# Side-Chain Substitutions in a Three-Helix Minibinder Against a Hemerythrin-Like Domain

## The site and the starting design

The target is a hemerythrin-like domain-containing protein from Streptomycetaceae. The site used here is built from helices and poses a mixed chemical problem: a greasy surface of aromatic and aliphatic side chains, bordered by acidic residues at one end and polar ones at the other. A binder has to bury hydrophobic surface in the middle while answering charge and polarity at the rim.

Target sequence: MHRRRRILEVSGGHRTRGGHAMSRRPDILGEFTADHRAVTELLARIDDAPEGAPARGELLGQLTDLLFSHCAAEEEHLFPVVQHDVPDGGSLVFTSIADHLAIGQYLSDLQGVGPGDPGFGTLYQGLAELVRRHLATEEEQVFPAARKALPAGARAALGERLRADRETVAEAGP

The binder is a 70-residue minibinder, rich in arginine.

Starting binder sequence: MRRRRRRSRPPRRRARRLRRWFESSLEKLKRILGGNFENYPALIRALRRLFDEDPERAKRILELLMEAAQ

Structure prediction before any mutation:
Amino acid sequence: MHRRRRILEVSGGHRTRGGHAMSRRPDILGEFTADHRAVTELLARIDDAPEGAPARGELLGQLTDLLFSHCAAEEEHLFPVVQHDVPDGGSLVFTSIADHLAIGQYLSDLQGVGPGDPGFGTLYQGLAELVRRHLATEEEQVFPAARKALPAGARAALGERLRADRETVAEAGP
Amino acid sequence: MRRRRRRSRPPRRRARRLRRWFESSLEKLKRILGGNFENYPALIRALRRLFDEDPERAKRILELLMEAAQ
């Protein structure tokens, strides 16, 4: 992995058109890690916005959309493979889905709670703590286990499938 | 995601069949989770809420949970 990344970095002037772009494009785990970085950035922006400011509500809306899309994509494209191919993968999948359901419940409870309303701060802090912990668990336990169990080609193919699915959703329009 | 959930509304008969499947499968999950099912009331409540909002995603999740719990 470290060596593969280094090879990609030095191949700028020696691009093989017949070579697999998947050495340069993220596999499914890289795609989800990028989602995690976007989620973490949104959390930081919400934290930095003044209490009660309308921007907090707007950013929470963006966070909600990203979390729904991200979690659903993991459930569709990653968790079935982890469950079947990772030793004890059922336990990892169960824990991750329990977190996804709890996150969804927080987001539901925040619906209709404005950033200046009583209770917003407590609900948001509970959501943020759960999300940060959940992302860390996936990156420390789920993703490494999937990387170990799945050949690089399989992970790359799943990444292409995820990108294709996301393109189809975007073309259909919200 | 809200618009996506409204694009493909199943026929009324399919919706009733999906709800029956969901309720039956949820009871199966409760049995698989064993004697301390009451330790999961928040998970079950969240899953029921998800089914009302996005039944296809709830179906996928319930299938994963039942398989994972076995």

Every structure and every verdict below is a model's prediction; nothing has been measured at the bench.

In the starting model, binder Leu33, Tyr40, Leu43 and Leu65 gather around target Phe94, while Leu43, Ala46, Leu47 and Ile61 meet target Leu101. Binder Arg57 forms a salt bridge with target Glu75, and Arg49 hydrogen-bonds to target Gln105. Each round below tests a pair of substitutions on the parent sequence, meaning the best design so far.

## Round 1: Leu50→Asn/Glu67→Ser

Now, when it comes to Leu50→Asn/Glu67→Ser, predicted binding to the target gets worse, and the parent sequence is kept. On helix 2, Leu50 only grazes target Leu101; Asn50 sits more firmly against it. On helix 3, Glu67 lies along target Gln83 and hydrogen-bonds to His84, whereas Ser67 hydrogen-bonds to Gln83 alone. Elsewhere, Arg57 loses Ala72, Ile61 loses Ile97, and the backbone hydrogen bond from Leu64 to Gln83 disappears. A likely factor is that polar asparagine is a poor partner for a leucine, though the round cannot separate the two changes.

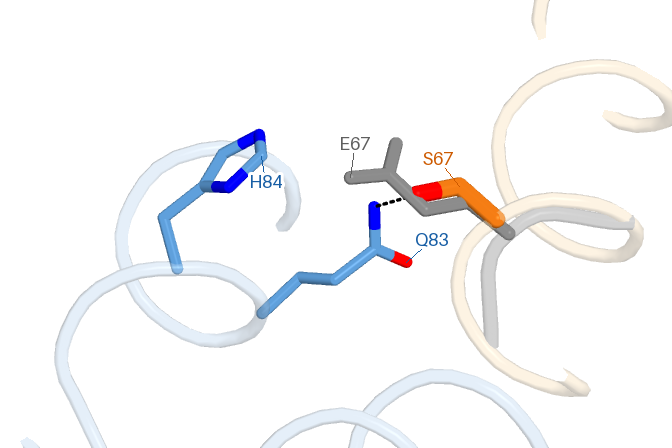
Close-up of Glu67→Ser, with the old side chain in gray, the new one in orange, and target residues Gln83 and His84 in blue. These views use one predicted model apiece and draw its polar contacts as dashes; the text counts only contacts that most of the models share.

## Round 2: Ala46→Gly/Ile61→Val

The Ala46→Gly/Ile61→Val variant is predicted to bind the target better, and it becomes the parent sequence. Both substitutions trim side chains facing the target. Gly46, on helix 2, all but loses Ala46's contact with target Leu101. Val61, on helix 3, keeps Glu75 but gives up Ile97 and Leu101. Meanwhile the Arg49 side chain gains a hydrogen bond to the backbone of Leu101, while losing its contact with Ser108. That new bond may help offset the lost packing, but the contacts do not fully explain the gain.

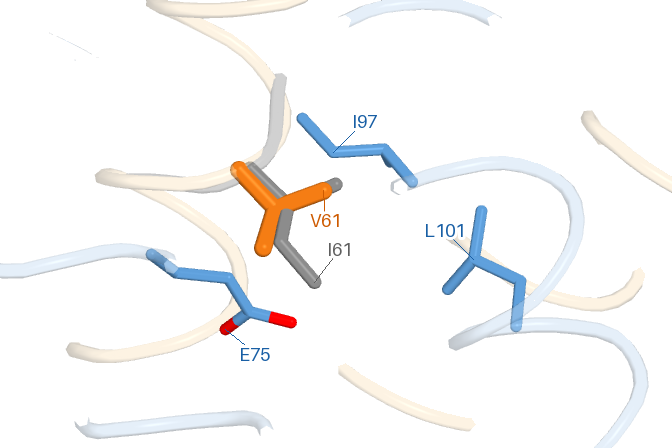
Close-up of Ile61→Val, with target residues Glu75, Ile97 and Leu101.

## Round 3: Arg4→Phe/Leu33→Val

The predicted binding call for Arg4→Phe/Leu33→Val against the target is no change, so the parent sequence stands. Arg4 lies in the N-terminal loop and has no steady contact; Phe4 reaches target Thr64 and Phe68. On helix 1, Val33 still rests against Phe94, as Leu33 does. The retained hydrophobic contact at position 33 fits the flat result, while the additional loop contacts bring no visible benefit.

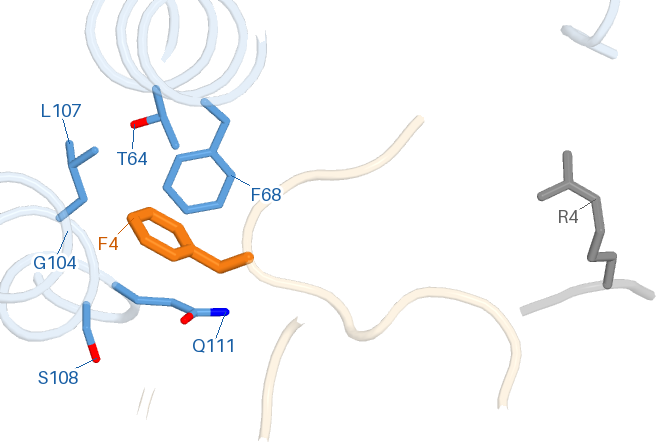
Close-up of Arg4→Phe, with the old binder laid onto the new pose and target residues including Thr64 and Phe68.

## Round 4: Arg6→Gln/Leu43→Ala

Now, when it comes to Arg6→Gln/Leu43→Ala, predicted binding gets far worse, and the parent sequence is retained. Position 6, in the loop, has no steady contact with either residue. Position 43, on helix 2, faces target Ala98 and Leu101, and Ala43 still touches both. Around it, Arg49 loses its bond to the Leu101 backbone and Leu50 loses Leu101, although Tyr40 gains Ala98 and Val61 gains Leu101. Alanine's smaller side chain probably buries less greasy surface here, but the pairing leaves some doubt.

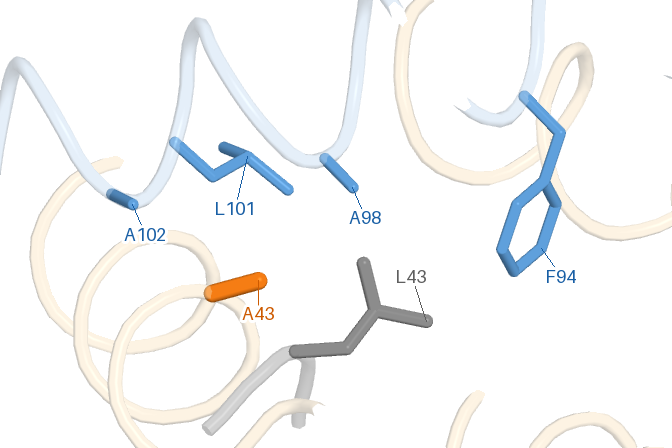
Close-up of Leu43→Ala, with target residues Phe94, Ala98, Leu101 and Ala102.

## Round 5: Arg4→Val/Asn39→Glu

The Arg4→Val/Asn39→Glu variant is predicted to bind the target about as well, and the parent sequence carries on. Both positions are in loops, and neither the old nor the new residues have a steady contact with the target. That absence is the simplest explanation for the level result, even though both substitutions alter charge.

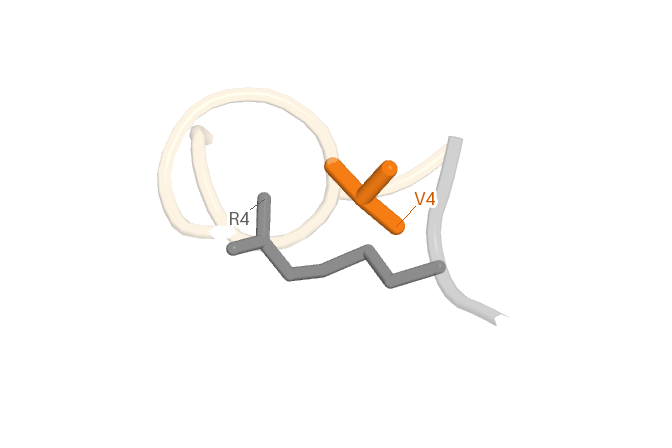
Close-up of Arg4→Val, with the old binder laid onto the new pose and no target residue near enough to be drawn.

## Round 6: Arg49→Tyr/Leu64→Ile

The predicted binding call for Arg49→Tyr/Leu64→Ile against the target is a loss, so the parent sequence remains. On helix 2, Arg49 hydrogen-bonds to the Leu101 backbone and to Gln105, and lies against Gly104 and Gln105; Tyr49 touches only Ser108. On helix 3, Leu64 contacts Glu75, Phe79, Pro80 and Ile97. Ile64 keeps Pro80, Ile97 and the backbone hydrogen bond to Gln83, but loses Glu75 and Phe79. Reduced contact at both positions may contribute, and the round cannot apportion it.

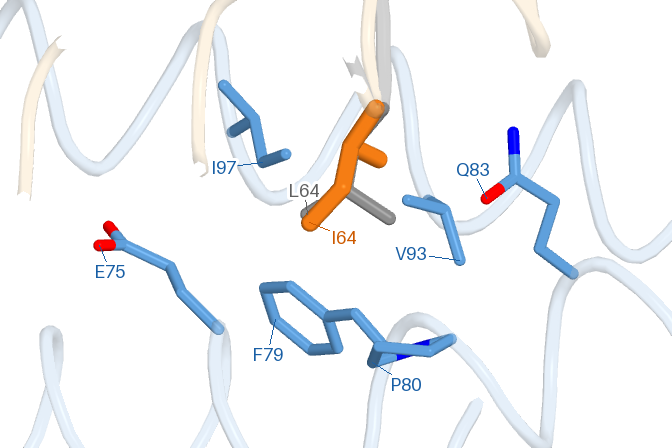
Close-up of Leu64→Ile, with target residues including Glu75, Phe79, Pro80 and Ile97.

## Round 7: Leu50→Phe/Leu64→Ile

Now, when it comes to Leu50→Phe/Leu64→Ile, predicted binding to the target gets worse, and the parent sequence is unchanged. Phe50 meets target Leu101 just as Leu50 does. Ile64 again gives up Glu75 and Phe79 while holding Pro80, Ile97 and the backbone bond to Gln83. The repeated loss at position 64 is a reasonable suspect, though the bulkier ring at position 50 cannot be cleared.

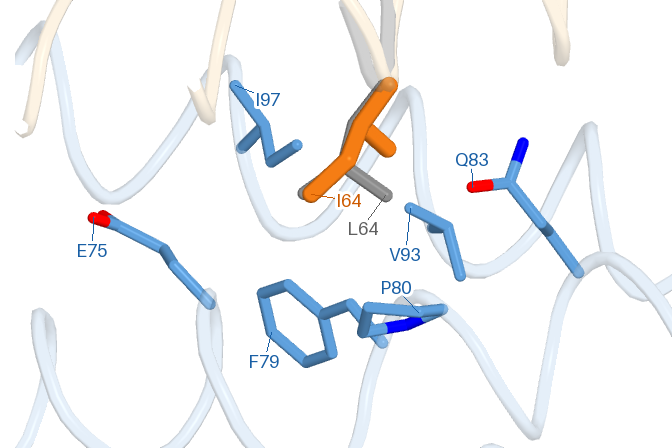
Close-up of Leu64→Ile beside target residues including Glu75, Phe79, Pro80 and Ile97.

## Round 8: Arg6→Asn/Leu64→Phe

The Arg6→Asn/Leu64→Phe variant is predicted to bind the target worse, and the parent sequence is kept. Position 6 is again without steady contact. Phe64 loses Glu75 but gains Gln83 and Val93, keeping Phe79, Pro80, Ile97 and the backbone bond. Val61 also gains Leu101, while Arg60 loses Glu76. More contacts thus accompany a poorer prediction; the larger ring may simply fit less well, but the contacts do not settle it.

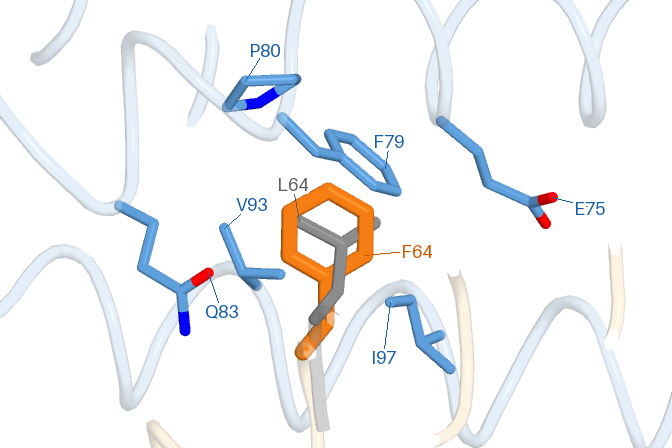
Close-up of Leu64→Phe, with target residues including Phe79, Pro80, Gln83 and Val93.

## Round 9: Arg4→Tyr/Glu67→Ile

The predicted binding call for Arg4→Tyr/Glu67→Ile against the target is no change, and the parent sequence stays in place. Tyr4, like Arg4, finds no steady partner. On helix 3, Ile67 lies against target Gln83 as Glu67 does. The preserved contact fits the result and hints that a negative charge at position 67 is not essential.

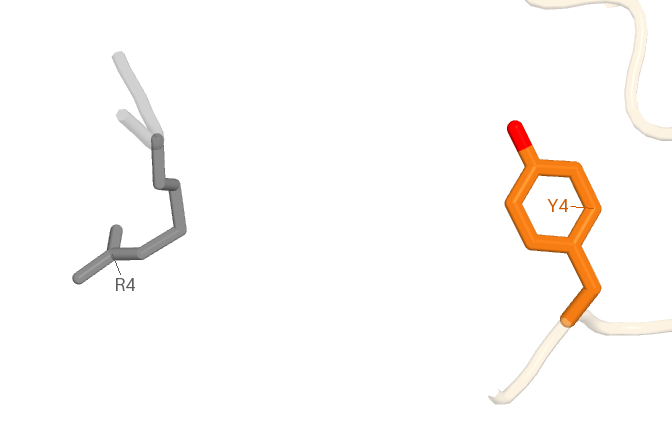
Close-up of Arg4→Tyr, with the old binder laid onto the new pose and no target residue near enough to be drawn.

## Round 10: Leu47→Phe/Glu67→Leu

Now, when it comes to Leu47→Phe/Glu67→Leu, predicted binding gets far worse, so the parent sequence is not replaced. Phe47, on helix 2, still contacts target Leu101, as Leu47 does. Leu67 nearly loses Gln83. These modest shifts do not account for so large a drop; a poor fit for the bulkier phenylalanine is possible, but unproven.

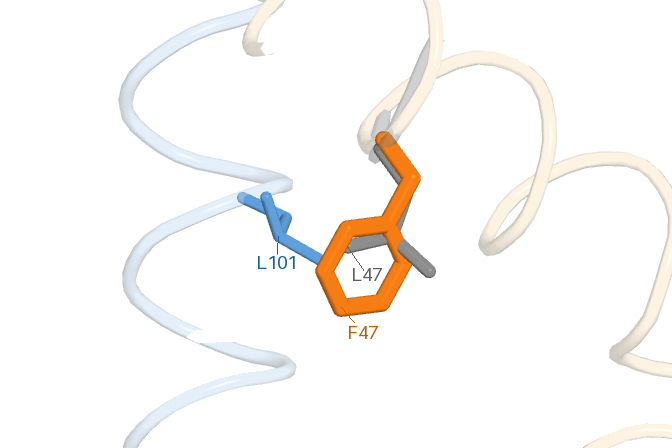
Close-up of Leu47→Phe, with target residue Leu101.

## Round 11: Leu50→Lys/Ala68→Ile

The Leu50→Lys/Ala68→Ile variant is predicted to bind the target worse, and the parent sequence holds. Lys50 still lies against target Leu101. Ile68, on helix 3, keeps Gly90 and Phe94 and adds Gln83 and Val93, while Glu67 gains a hydrogen bond to Gln83. Against that, Arg60 loses Glu75 and Leu64 loses Phe79. A charged lysine is an awkward match for greasy Leu101, which may be part of the answer.

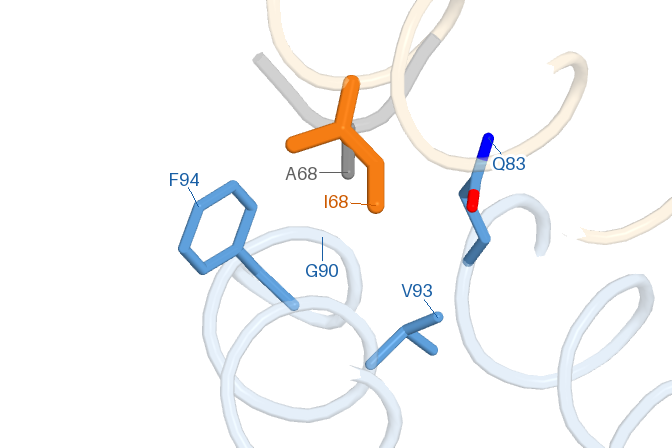
Close-up of Ala68→Ile, with target residues Gln83, Gly90, Val93 and Phe94.

## Round 12: Gly34→Glu/Asp54→Ala

The predicted binding call for Gly34→Glu/Asp54→Ala against the target is a gain, and this variant becomes the new parent sequence. Both positions are in loops. Neither Gly34 nor Glu34 has a steady contact. Asp54 has none either, but Ala54 settles against target Phe68, which Arg57 now also touches. Phe37 gains Phe94 as Tyr40 loses it. Replacing an acid with a small nonpolar residue plausibly suits the neighboring aromatic ring, although Glu34 may contribute too.

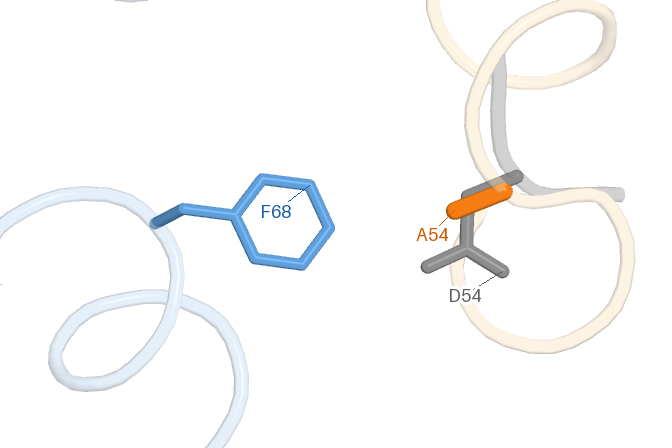
Close-up of Asp54→Ala, with target residue Phe68.

## Round 13: Arg20→Pro/Leu43→Ile

Now, when it comes to Arg20→Pro/Leu43→Ile, predicted binding to the target stays where it was, and so does the parent sequence. Position 20, on helix 1, has no steady contact before or after. Leu43 now touches Phe94, Ala98 and Leu101; Ile43 keeps the last two. Leu47 and Leu50 both lose Leu101. Isoleucine's similar size and greasiness may explain why these losses appear tolerable.

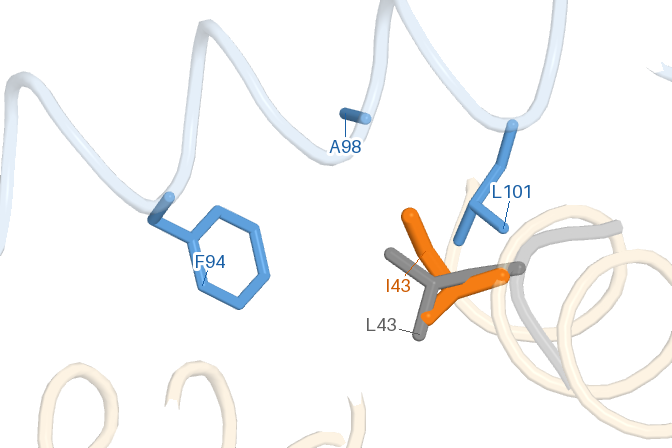
Close-up of Leu43→Ile, with target residues Phe94, Ala98 and Leu101.

## Round 14: Leu43→Ile/Arg49→Leu

The Leu43→Ile/Arg49→Leu variant is predicted to bind the target about as well, leaving the parent sequence as it was. Ile43 again gives up Phe94 but keeps Ala98 and Leu101. Leu49 loses Arg49's hydrogen bonds to Gln105 and the Leu101 backbone, and instead lies against Gln105 and Ser108. The new packing may compensate, which suggests those hydrogen bonds are not indispensable.

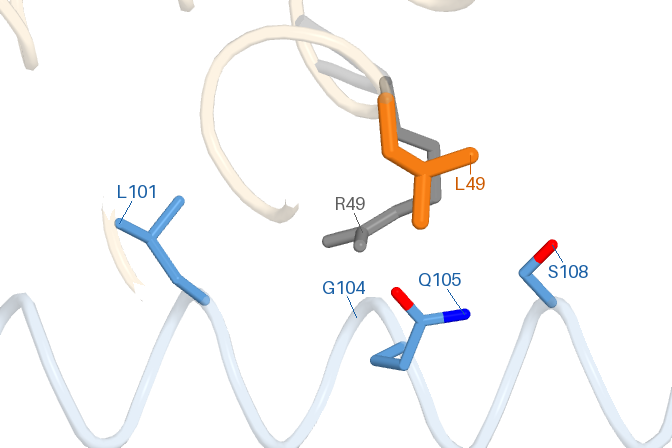
Close-up of Arg49→Leu, with target residues Leu101, Gly104, Gln105 and Ser108.

## Round 15: Phe37→Met/Arg57→Lys

The predicted binding call for Phe37→Met/Arg57→Lys against the target is a large loss, and the parent sequence is retained. Met37, in the loop, still meets Phe94. On helix 3, Arg57 contacts Phe68 and Ala72 and forms a salt bridge with Glu75; Lys57 loses Phe68 and the salt bridge, leaving only faint contact with Ala72 and Glu75. Arg60 also loses Glu75 and Glu76, and Leu50 loses Leu101, while Glu67 gains a hydrogen bond to Gln83 and Ala69 gains Phe94. The weakened charge pairing is a likely contributor: lysine keeps the positive charge but not the contacts.

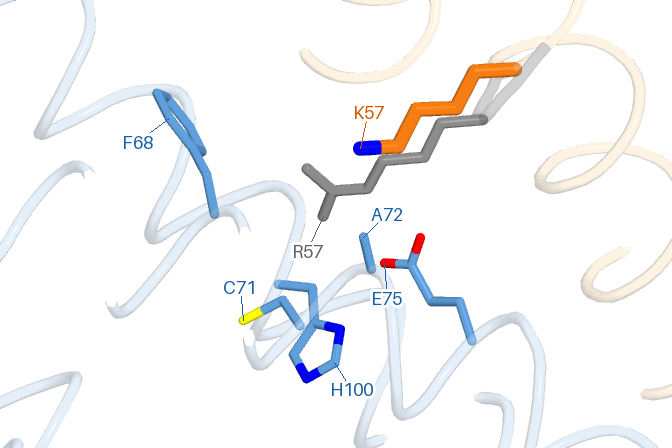
Close-up of Arg57→Lys, with target residues including Phe68, Ala72 and Glu75.

## Round 16: Leu43→Ala/Arg60→Lys

Now, when it comes to Leu43→Ala/Arg60→Lys, predicted binding gets far worse, and the parent sequence remains. Leu43 contacts Phe94, Ala98 and Leu101, while Arg60 lies against Glu75 and Glu76. The variant's modelled placement is too uncertain to say what either new residue touches. Lost greasy bulk at position 43 is a plausible cause, but Arg60→Lys cannot be excluded.

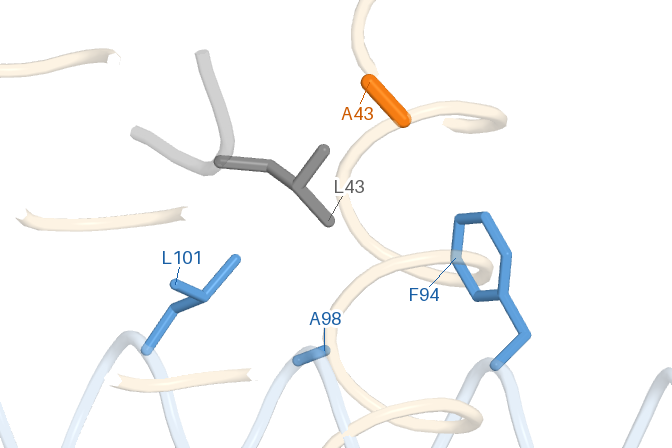
Close-up of Leu43→Ala, with the variant laid onto the earlier design's pose and target residues Phe94, Ala98 and Leu101.

## The final design

The best design overall is the parent sequence from round 12, carrying Ala46→Gly, Ile61→Val, Gly34→Glu and Asp54→Ala. It is predicted to bind better than the starting design, with a confidently modelled interface.

Final binder sequence: MRRRRRRSRPPRRRARRLRRWFESSLEKLKRILEGNFENYPALIRGLRRLFDEAPERAKRVLELLMEAAQ

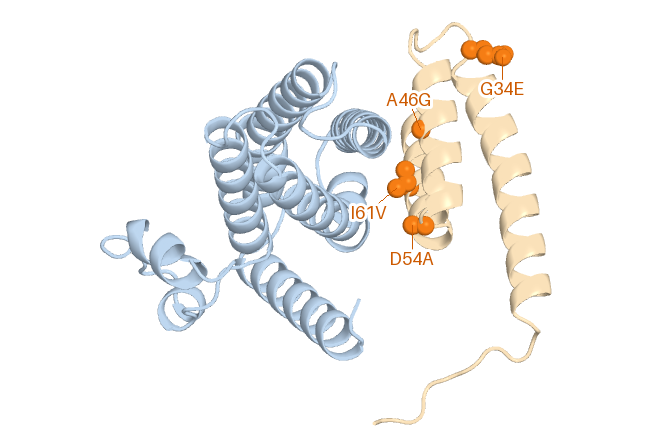
The whole final complex, with the target in pale blue, the binder in pale orange, and side chains that differ from the start as orange spheres.

## What this target wants from a binder

The predictions favor a greasy core on helices 2 and 3. Position 43 wants a full-sized aliphatic residue: isoleucine holds level in two rounds, while alanine appears in two large losses. Leucine is the safest choice at 64, where isoleucine and phenylalanine occur only in losing rounds, and at 50, where asparagine, phenylalanine and lysine do likewise. Leucine also looks prudent at 47. All these readings come from paired substitutions.

Facing target Glu75 and Glu76, arginine is favored at 57 and sensible at 60; lysine is a doubtful stand-in at either. Position 49 is more forgiving, accepting arginine or leucine, whereas tyrosine appears in a loss. Small residues suit 46, 54 and probably 68, and valine serves at 61. At 67, glutamate or isoleucine seems workable, with serine and leucine less promising.

Changes at loop position 4 shift nothing in the predictions, so effort is better spent on the core and its arginine rim. Above all, the predictions caution against shrinking Leu43, placing polar groups against Leu101, or judging a substitution by its number of contacts alone.